Researcher: The target is UPF0248 protein Igag_1481 from Ignisphaera aggregans: MFISSATETLYLKCMLMRIKEAINKILWSIEKKEEYFLVIVDRMSSSGYTYISFSHIRRVDNNYVYVCRDICSNDLNDFETVIPIHRVVRIERKDGIIVWSRR

The starting nanobody, numbered sequentially along its chain: QVQLAETGGGLVQPGGARTLSCAASESVRSFTTIGWYRQAPGKPRELVAEITKSGRITYGDSLKGRFTISRDNAANTVNLQMNNLAPEDTALYYCNAELTSGPFSQVYWGQGTQVTVSS

Modelled complex:
């Protein structure tokens, strides 16, 4: 598998991290957040999963991922949805490369 | 359940042309994005071309204007016209689509169609 130098470094570091740390690394280190997805369990979807672009992720704490309704902005009155962090199973690039996995 | 099916692969001589088609079980205009990726042996998968719902097109950096993507509404396909093919274009070509609602997306991949450029 050929991966660019910057992507390879992120992949190696994220796989060693707990999920909260991996999410924060992407939020603060990646300029093109829309190229990364958080993958969560969603039993209502046909695949059992749904994807959240990192451009919609406001922040994370020990219990929740905080998700903007639209692309996140500086307006603190943006509507947010919270997702329990334990529902996260993977972080993927848009091209399908897995950069973090719970399994 | 969304399904994507690629056709048009095969063996092509250098300098040749080929059109790939991606048929979708939903309207190709309904996807937030739909397009093509490719993976050559020993290389990472890379973007070839994609079209947004609004019609904005993005091409991968390495294609040098040889490839053209289009939607065919009558056939309900997304087509990739490949011209002046070279051995480095040998790869498994995948259709990819995304449906986005608010912050949530569904992501779909086809099984791929092989294009082989031989001398």
């Amino acid at each position: 598998m050929f991966i660019s130098s910057a992507t390879e470094t992120l992949y190696l570091k994220c796989m060693l991290m707990r999920i909260k740390e991996a999410i924060n690394k992407i939020l603060w280190s990646i300029e093109k957040k829309e190229e990364y997805f958080l993958v969560i369990v969603d039993r209502m979807s046909s695949s059992g999963y749904t994807y959240i672009s990192f451009s919609h992720i406001r922040r994370v704490d020990n219990n929740y991922v905080y998700v903007c309704r639209d692309i996140c902005s500086n307006d603190l009155n943006d509507f947010e949805t919270v997702i329990p962090i334990h529902r996260v199973v993977r972080i993927e690039r848009k091209d399908g490369i897995i950069v973090w996995s719970r399994r | 359940q969304v399904q994507l099916a690629e056709t048009g692969g095969g063996l092509v001589q250098p300098g040749g042309a080929r059109t790939l088609s991606c048929a979708a079980s939903e309207s190709v205009r309904s996807f937030t994005t739909i397009g093509w990726y490719r993976q050559a042996p020993g290389k990472p998968r890379e973007l070839v071309a994609e079209i947004t719902k609004s019609g904005r097109i993005t091409y991968g950096d390495s294609l040098k204007g040889r490839f053209t993507i289009s939607r065919d509404n009558a056939a309900n396909t997304v087509n990739l016209q490949m011209n002046n093919l070279a051995p480095e274009d040998t790869a498994l070509y995948y259709c990819n689509a995304e449906l986005t609602s608010g912050p949530f997306s569904q992501v779909y991949w086809g099984q791929g169609t092989q294009v082989t450029v031989s001398s």

Modeller: All structures and binding outcomes here are computed, not measured.

Researcher: Is binding preserved, improved or reduced following E50D+S105P?

Modeller: Greatly reduced, the predictions say, so the start remains the reference. Originally, Glu50 in CDR2 forms a salt bridge with target Lys94, and Ser105 in CDR3 pairs backbone to backbone with target Tyr51. The variant finds no reliable pose. Proline lacks an amide hydrogen and could disrupt that pairing, but the edits' effects aren't separable here.

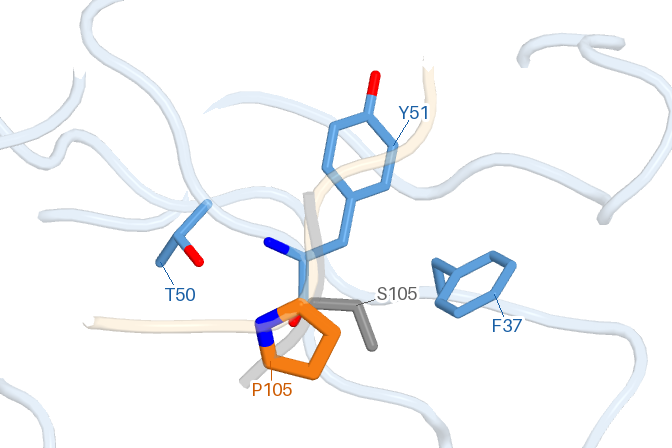
S105P laid onto the earlier pose near target Phe37, Thr50 and Tyr51, with the old side chain gray, the new orange and target residues blue. Here and below, any dashes link polar atoms that lie close in one sampled model; the description keeps to bonds found in a majority of the models.

Researcher: Evaluate F31M+E50D: better binder, worse or equivalent?

Modeller: A better predicted binder, and the new reference. Position 31 in CDR1 makes no lasting contact either way. The shorter Asp50 loses the salt bridge, while binder Val107 gains packing against target Phe37. These contacts don't establish which edit helps.

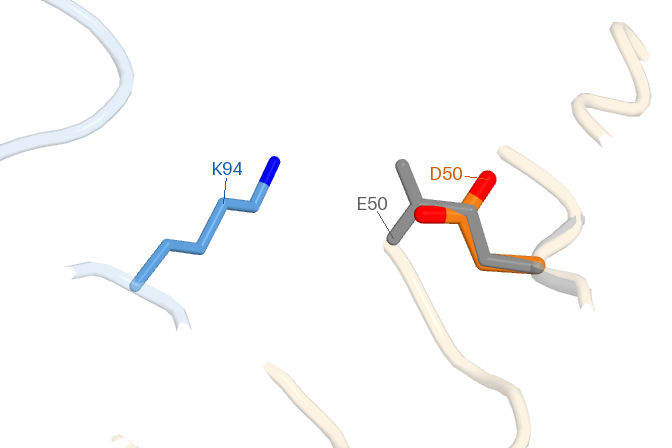
E50D with target Lys94.

Researcher: In which direction does V107I push binding?

Modeller: Nowhere, in the predictions, so valine stays. Either side chain at this CDR3 position rests against target Phe37 and Tyr51, and the extra carbon finds no new partner.

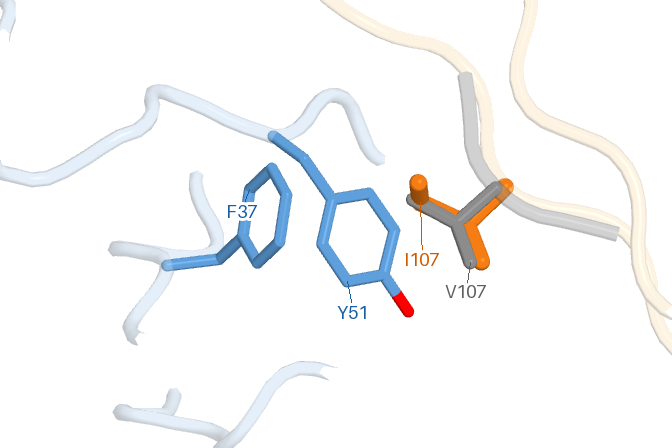
V107I beside target Phe37 and Tyr51.

Researcher: What's the verdict on F104G+V107I?

Modeller: Unfavorable: much weaker predicted binding. In CDR3, Phe104 lies against target Ile52 and Ile83, whereas glycine only grazes Thr50, Tyr51 and Ile52. Binder Ile107 keeps target Tyr51 but loses Phe37. Since V107I alone is neutral, removing the ring from its hydrophobic patch is the likely cause.

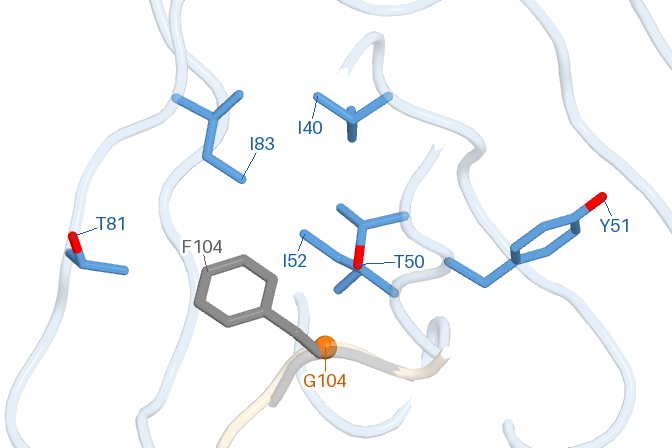
F104G with target Thr50, Tyr51, Ile52 and Ile83.

Researcher: After G102Y, does binding go down?

Modeller: Yes, it is predicted to fall. Gly102 in CDR3 just brushes target His56 and Arg69. Tyrosine packs against both, plus Cys68 and Asp70, and hydrogen-bonds to the backbones of those last two. However, binder Pro103 loses target His56. Perhaps the loop needs glycine's flexibility more than it needs extra contacts.

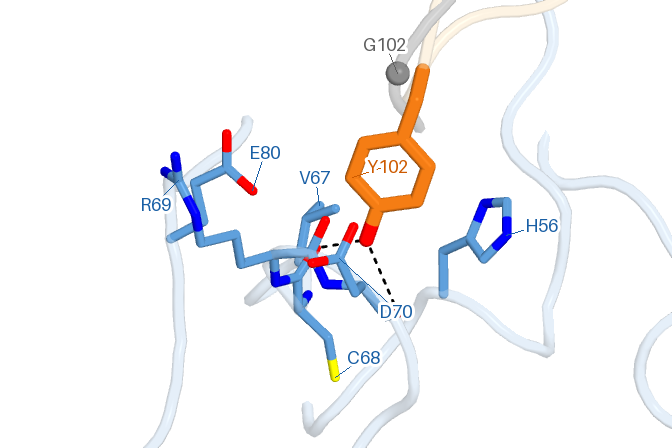
G102Y near target His56, Cys68, Arg69 and Asp70.

Researcher: Does E98I preserve, improve or reduce binding?

Modeller: It improves predicted binding and joins the reference. Glu98 in CDR3 already touches target Phe37; isoleucine keeps that contact and adds Lys94. An aromatic ring and lysine's hydrocarbon stem plausibly suit a nonpolar neighbor better than a carboxylate, which is costly to pull out of water.

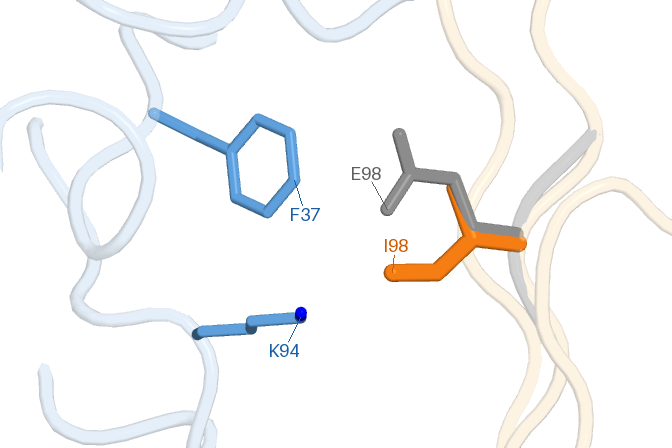
E98I with target Phe37 and Lys94.

Researcher: Is P103D better, worse or equivalent?

Modeller: Far worse, as modelled. Pro103 in CDR3 sits against target His56 and Val67, but with aspartate no dependable pose emerges. A charge may be unwelcome on this partly hydrophobic surface, though that is uncertain without a pose.

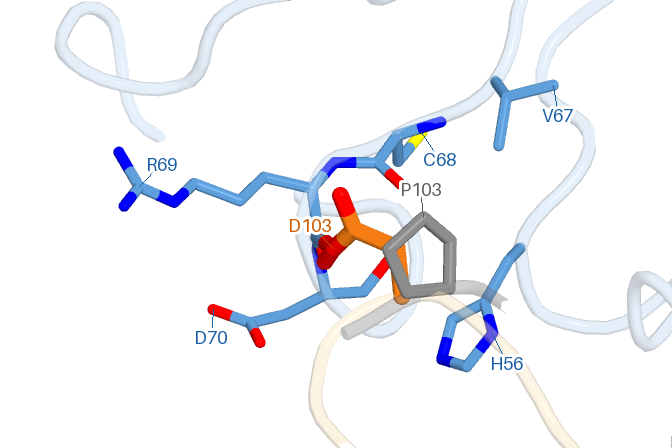
P103D near target His56, Val67 and Arg69.

Researcher: Which way does D50E+V107I move binding?

Modeller: Predicted binding stays put, as does the reference. Binder Asp50 hardly reaches target Lys94, and glutamate restores the salt bridge. Binder Ile107 keeps valine's partners, while Ile98 loses target Phe37. The bridge brings no net gain in this combination.

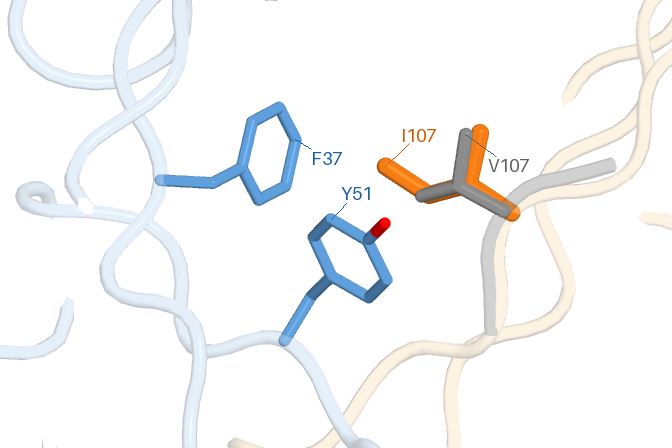
V107I against target Phe37 and Tyr51.

Researcher: What's the verdict on S105D?

Modeller: Unfavorable, with a large predicted loss. Like serine, binder Asp105 makes backbone hydrogen bonds with target Thr50 and Tyr51 and packs against Tyr51. The changes lie nearby: binder Ile98 loses target Phe37 and Lys94, and binder Val107 loses Phe37. The larger, charged side chain may unsettle that cluster.

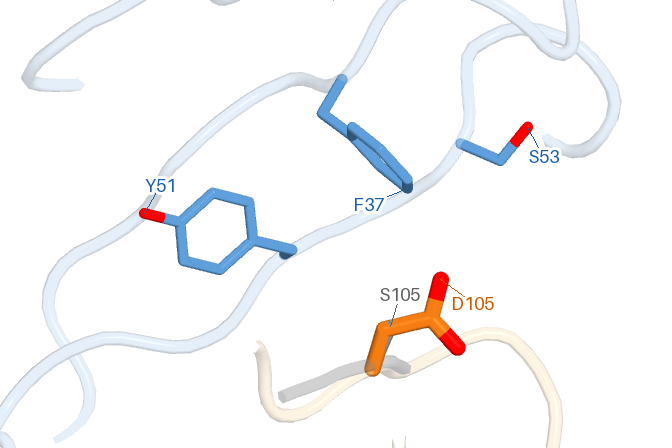
S105D beside target Phe37, Tyr51 and Ser53.

Researcher: Does binding drop with D50E alone?

Modeller: No, it stays level in the predictions, and Asp50 is retained. The salt bridge to target Lys94 returns, while binder Val107 loses target Phe37. The bridge seems dispensable, perhaps because water solvates those charges equally well. This hints that F31M drives the earlier gain, though it hasn't been isolated.

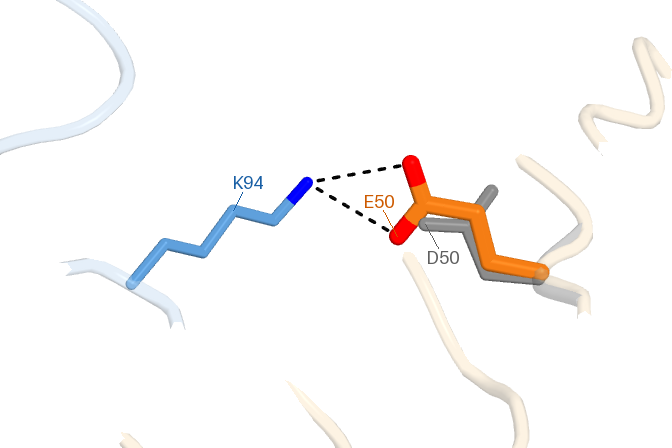
D50E with target Lys94.

Researcher: Is binding preserved, improved or reduced with S105Y+V107I?

Modeller: Sharply reduced, by prediction. Binder Tyr105 keeps the backbone bonds and Tyr51 packing, adding target Phe37 and Ser53, and Ile107 keeps valine's contacts. Yet binder Ile98 loses both partners, and framework Tyr37 loses target Asp95. V107I is tolerated in other variants, so bulk at 105 is the likelier problem.

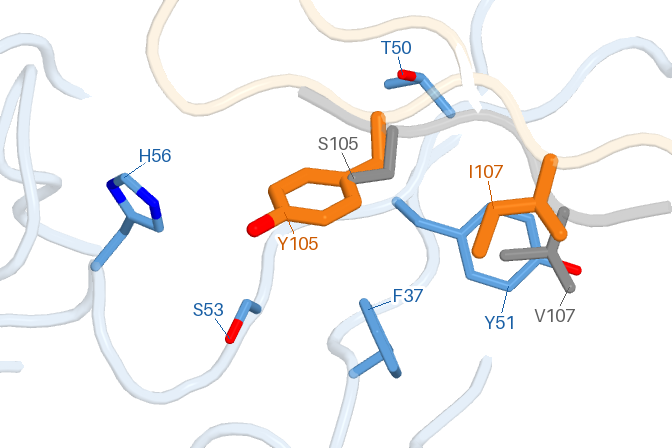
S105Y+V107I among target Phe37, Thr50, Tyr51 and Ser53.

Researcher: How does T32S compare?

Modeller: It is predicted to be equivalent and isn't kept. Neither residue at this CDR1 position holds a contact with the target. Binder Pro103 picks up target Arg69, without apparent benefit.

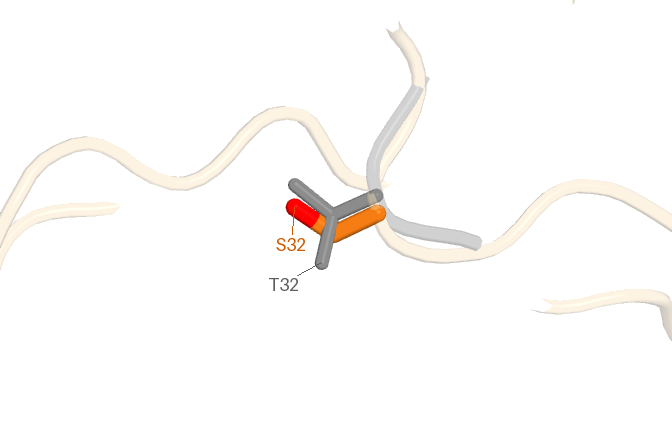
T32S, with no target residue close enough to draw.

Researcher: Where does I57L+V107I push binding?

Modeller: Nowhere, computationally, so the reference stands. Position 57 in CDR2 has no persistent target contact before or after, and binder Ile107 again meets target Phe37 and Tyr51. Binder Pro103 gains target Arg69, while Ile98 loses target Phe37.

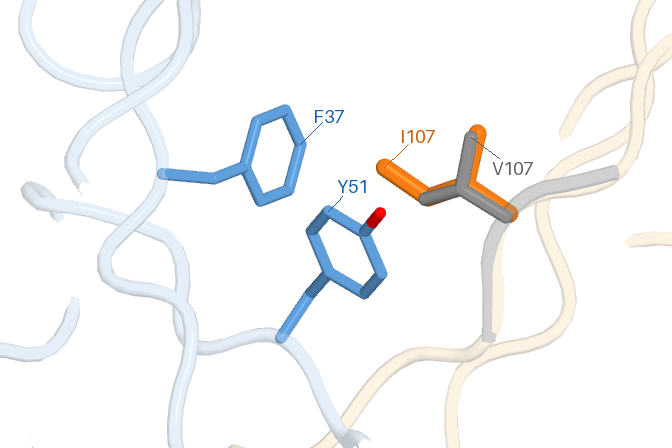
V107I next to target Phe37 and Tyr51.

Researcher: And the verdict on F104Y?

Modeller: Indifferent: no real predicted change, so phenylalanine stays. Binder Tyr104 holds target Ile52 but not Ile83, and binder Val107 loses target Phe37. Set against the glycine variant, this suggests that the ring matters and a hydroxyl is merely tolerated.

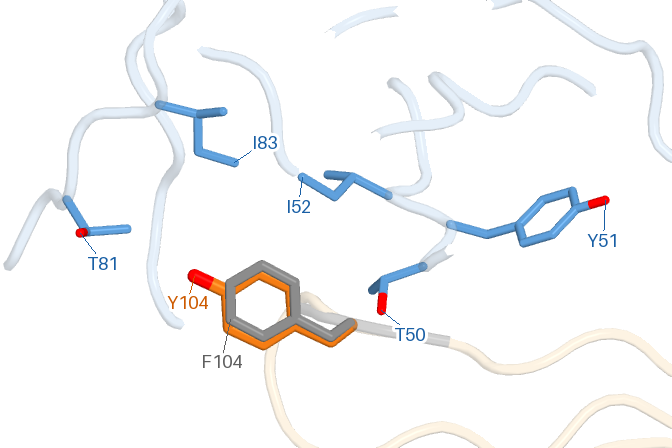
F104Y with target Ile52 and Ile83.

Researcher: Does binding go down after S105Q?

Modeller: Yes, steeply in the predictions. Binder Gln105 retains serine's contacts, and Pro103 gains target Arg69. But binder Ile98 again loses both partners, and framework Tyr37 loses target Asp95. Charged, aromatic and neutral polar replacements all fare badly, which suggests that serine's small size is what counts.

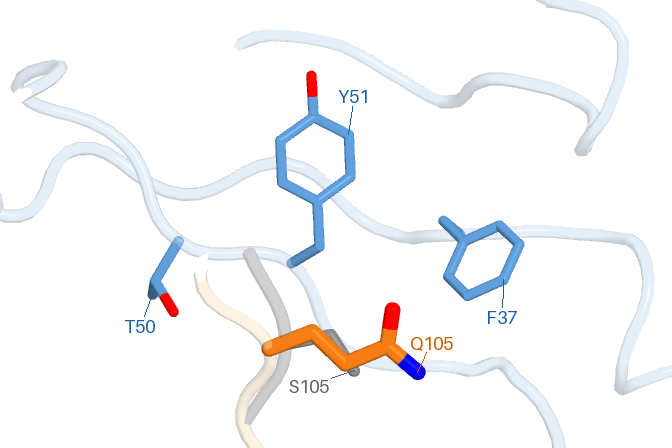
S105Q beside target Phe37, Thr50 and Tyr51.

Researcher: Does P103S preserve, improve or reduce binding?

Modeller: Predicted binding is preserved, and the reference is unchanged. Binder Ser103 gives up target Val67, but still packs against His56 and hydrogen-bonds to it and to the Cys68 backbone. Framework Pro44 also meets target Phe2. Proline's rigidity thus seems inessential, making charge the likelier trouble with aspartate.

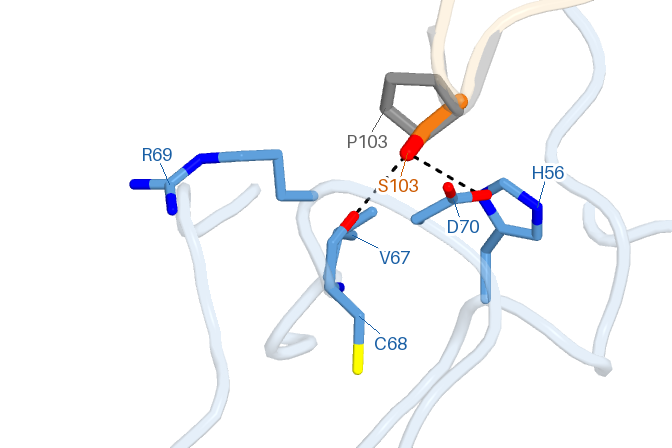
P103S with target His56, Val67 and Cys68.

Researcher: Which design is best overall?

Modeller: The one carrying F31M+E50D+E98I, which has a confidently modelled interface and better predicted binding than the start: QVQLAETGGGLVQPGGARTLSCAASESVRSMTTIGWYRQAPGKPRELVADITKSGRITYGDSLKGRFTISRDNAANTVNLQMNNLAPEDTALYYCNAILTSGPFSQVYWGQGTQVTVSS

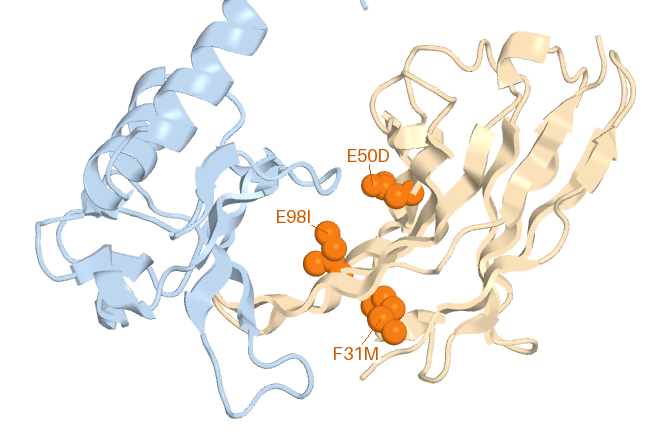
The final complex, with the target pale blue, the binder pale orange and side chains that differ from the start as orange spheres.

Researcher: What does this target want from a binder?

Modeller: The predictions favor a CDR3 lying along the target strand from Tyr49 to Ile52, with binder Ser105 bonding to Thr50 and Tyr51, and Gln106 to Tyr49 and Thr50. Around that pairing they favor an aromatic ring at binder position 104 against target Ile52, isoleucine at 98 against target Phe37 and Lys94, and valine or isoleucine at 107 against target Phe37 and Tyr51. Binder position 103 accepts proline or serine beside target His56. Framework Tyr37 and Trp109 pack against target Asp95, though neither is varied here.

They disfavor anything larger than serine at binder position 105, bulk at 102, a negative charge at 103 and loss of the ring at 104. The salt bridge to target Lys94 appears optional, and extra contacts can accompany weaker predicted binding when neighboring packing is lost.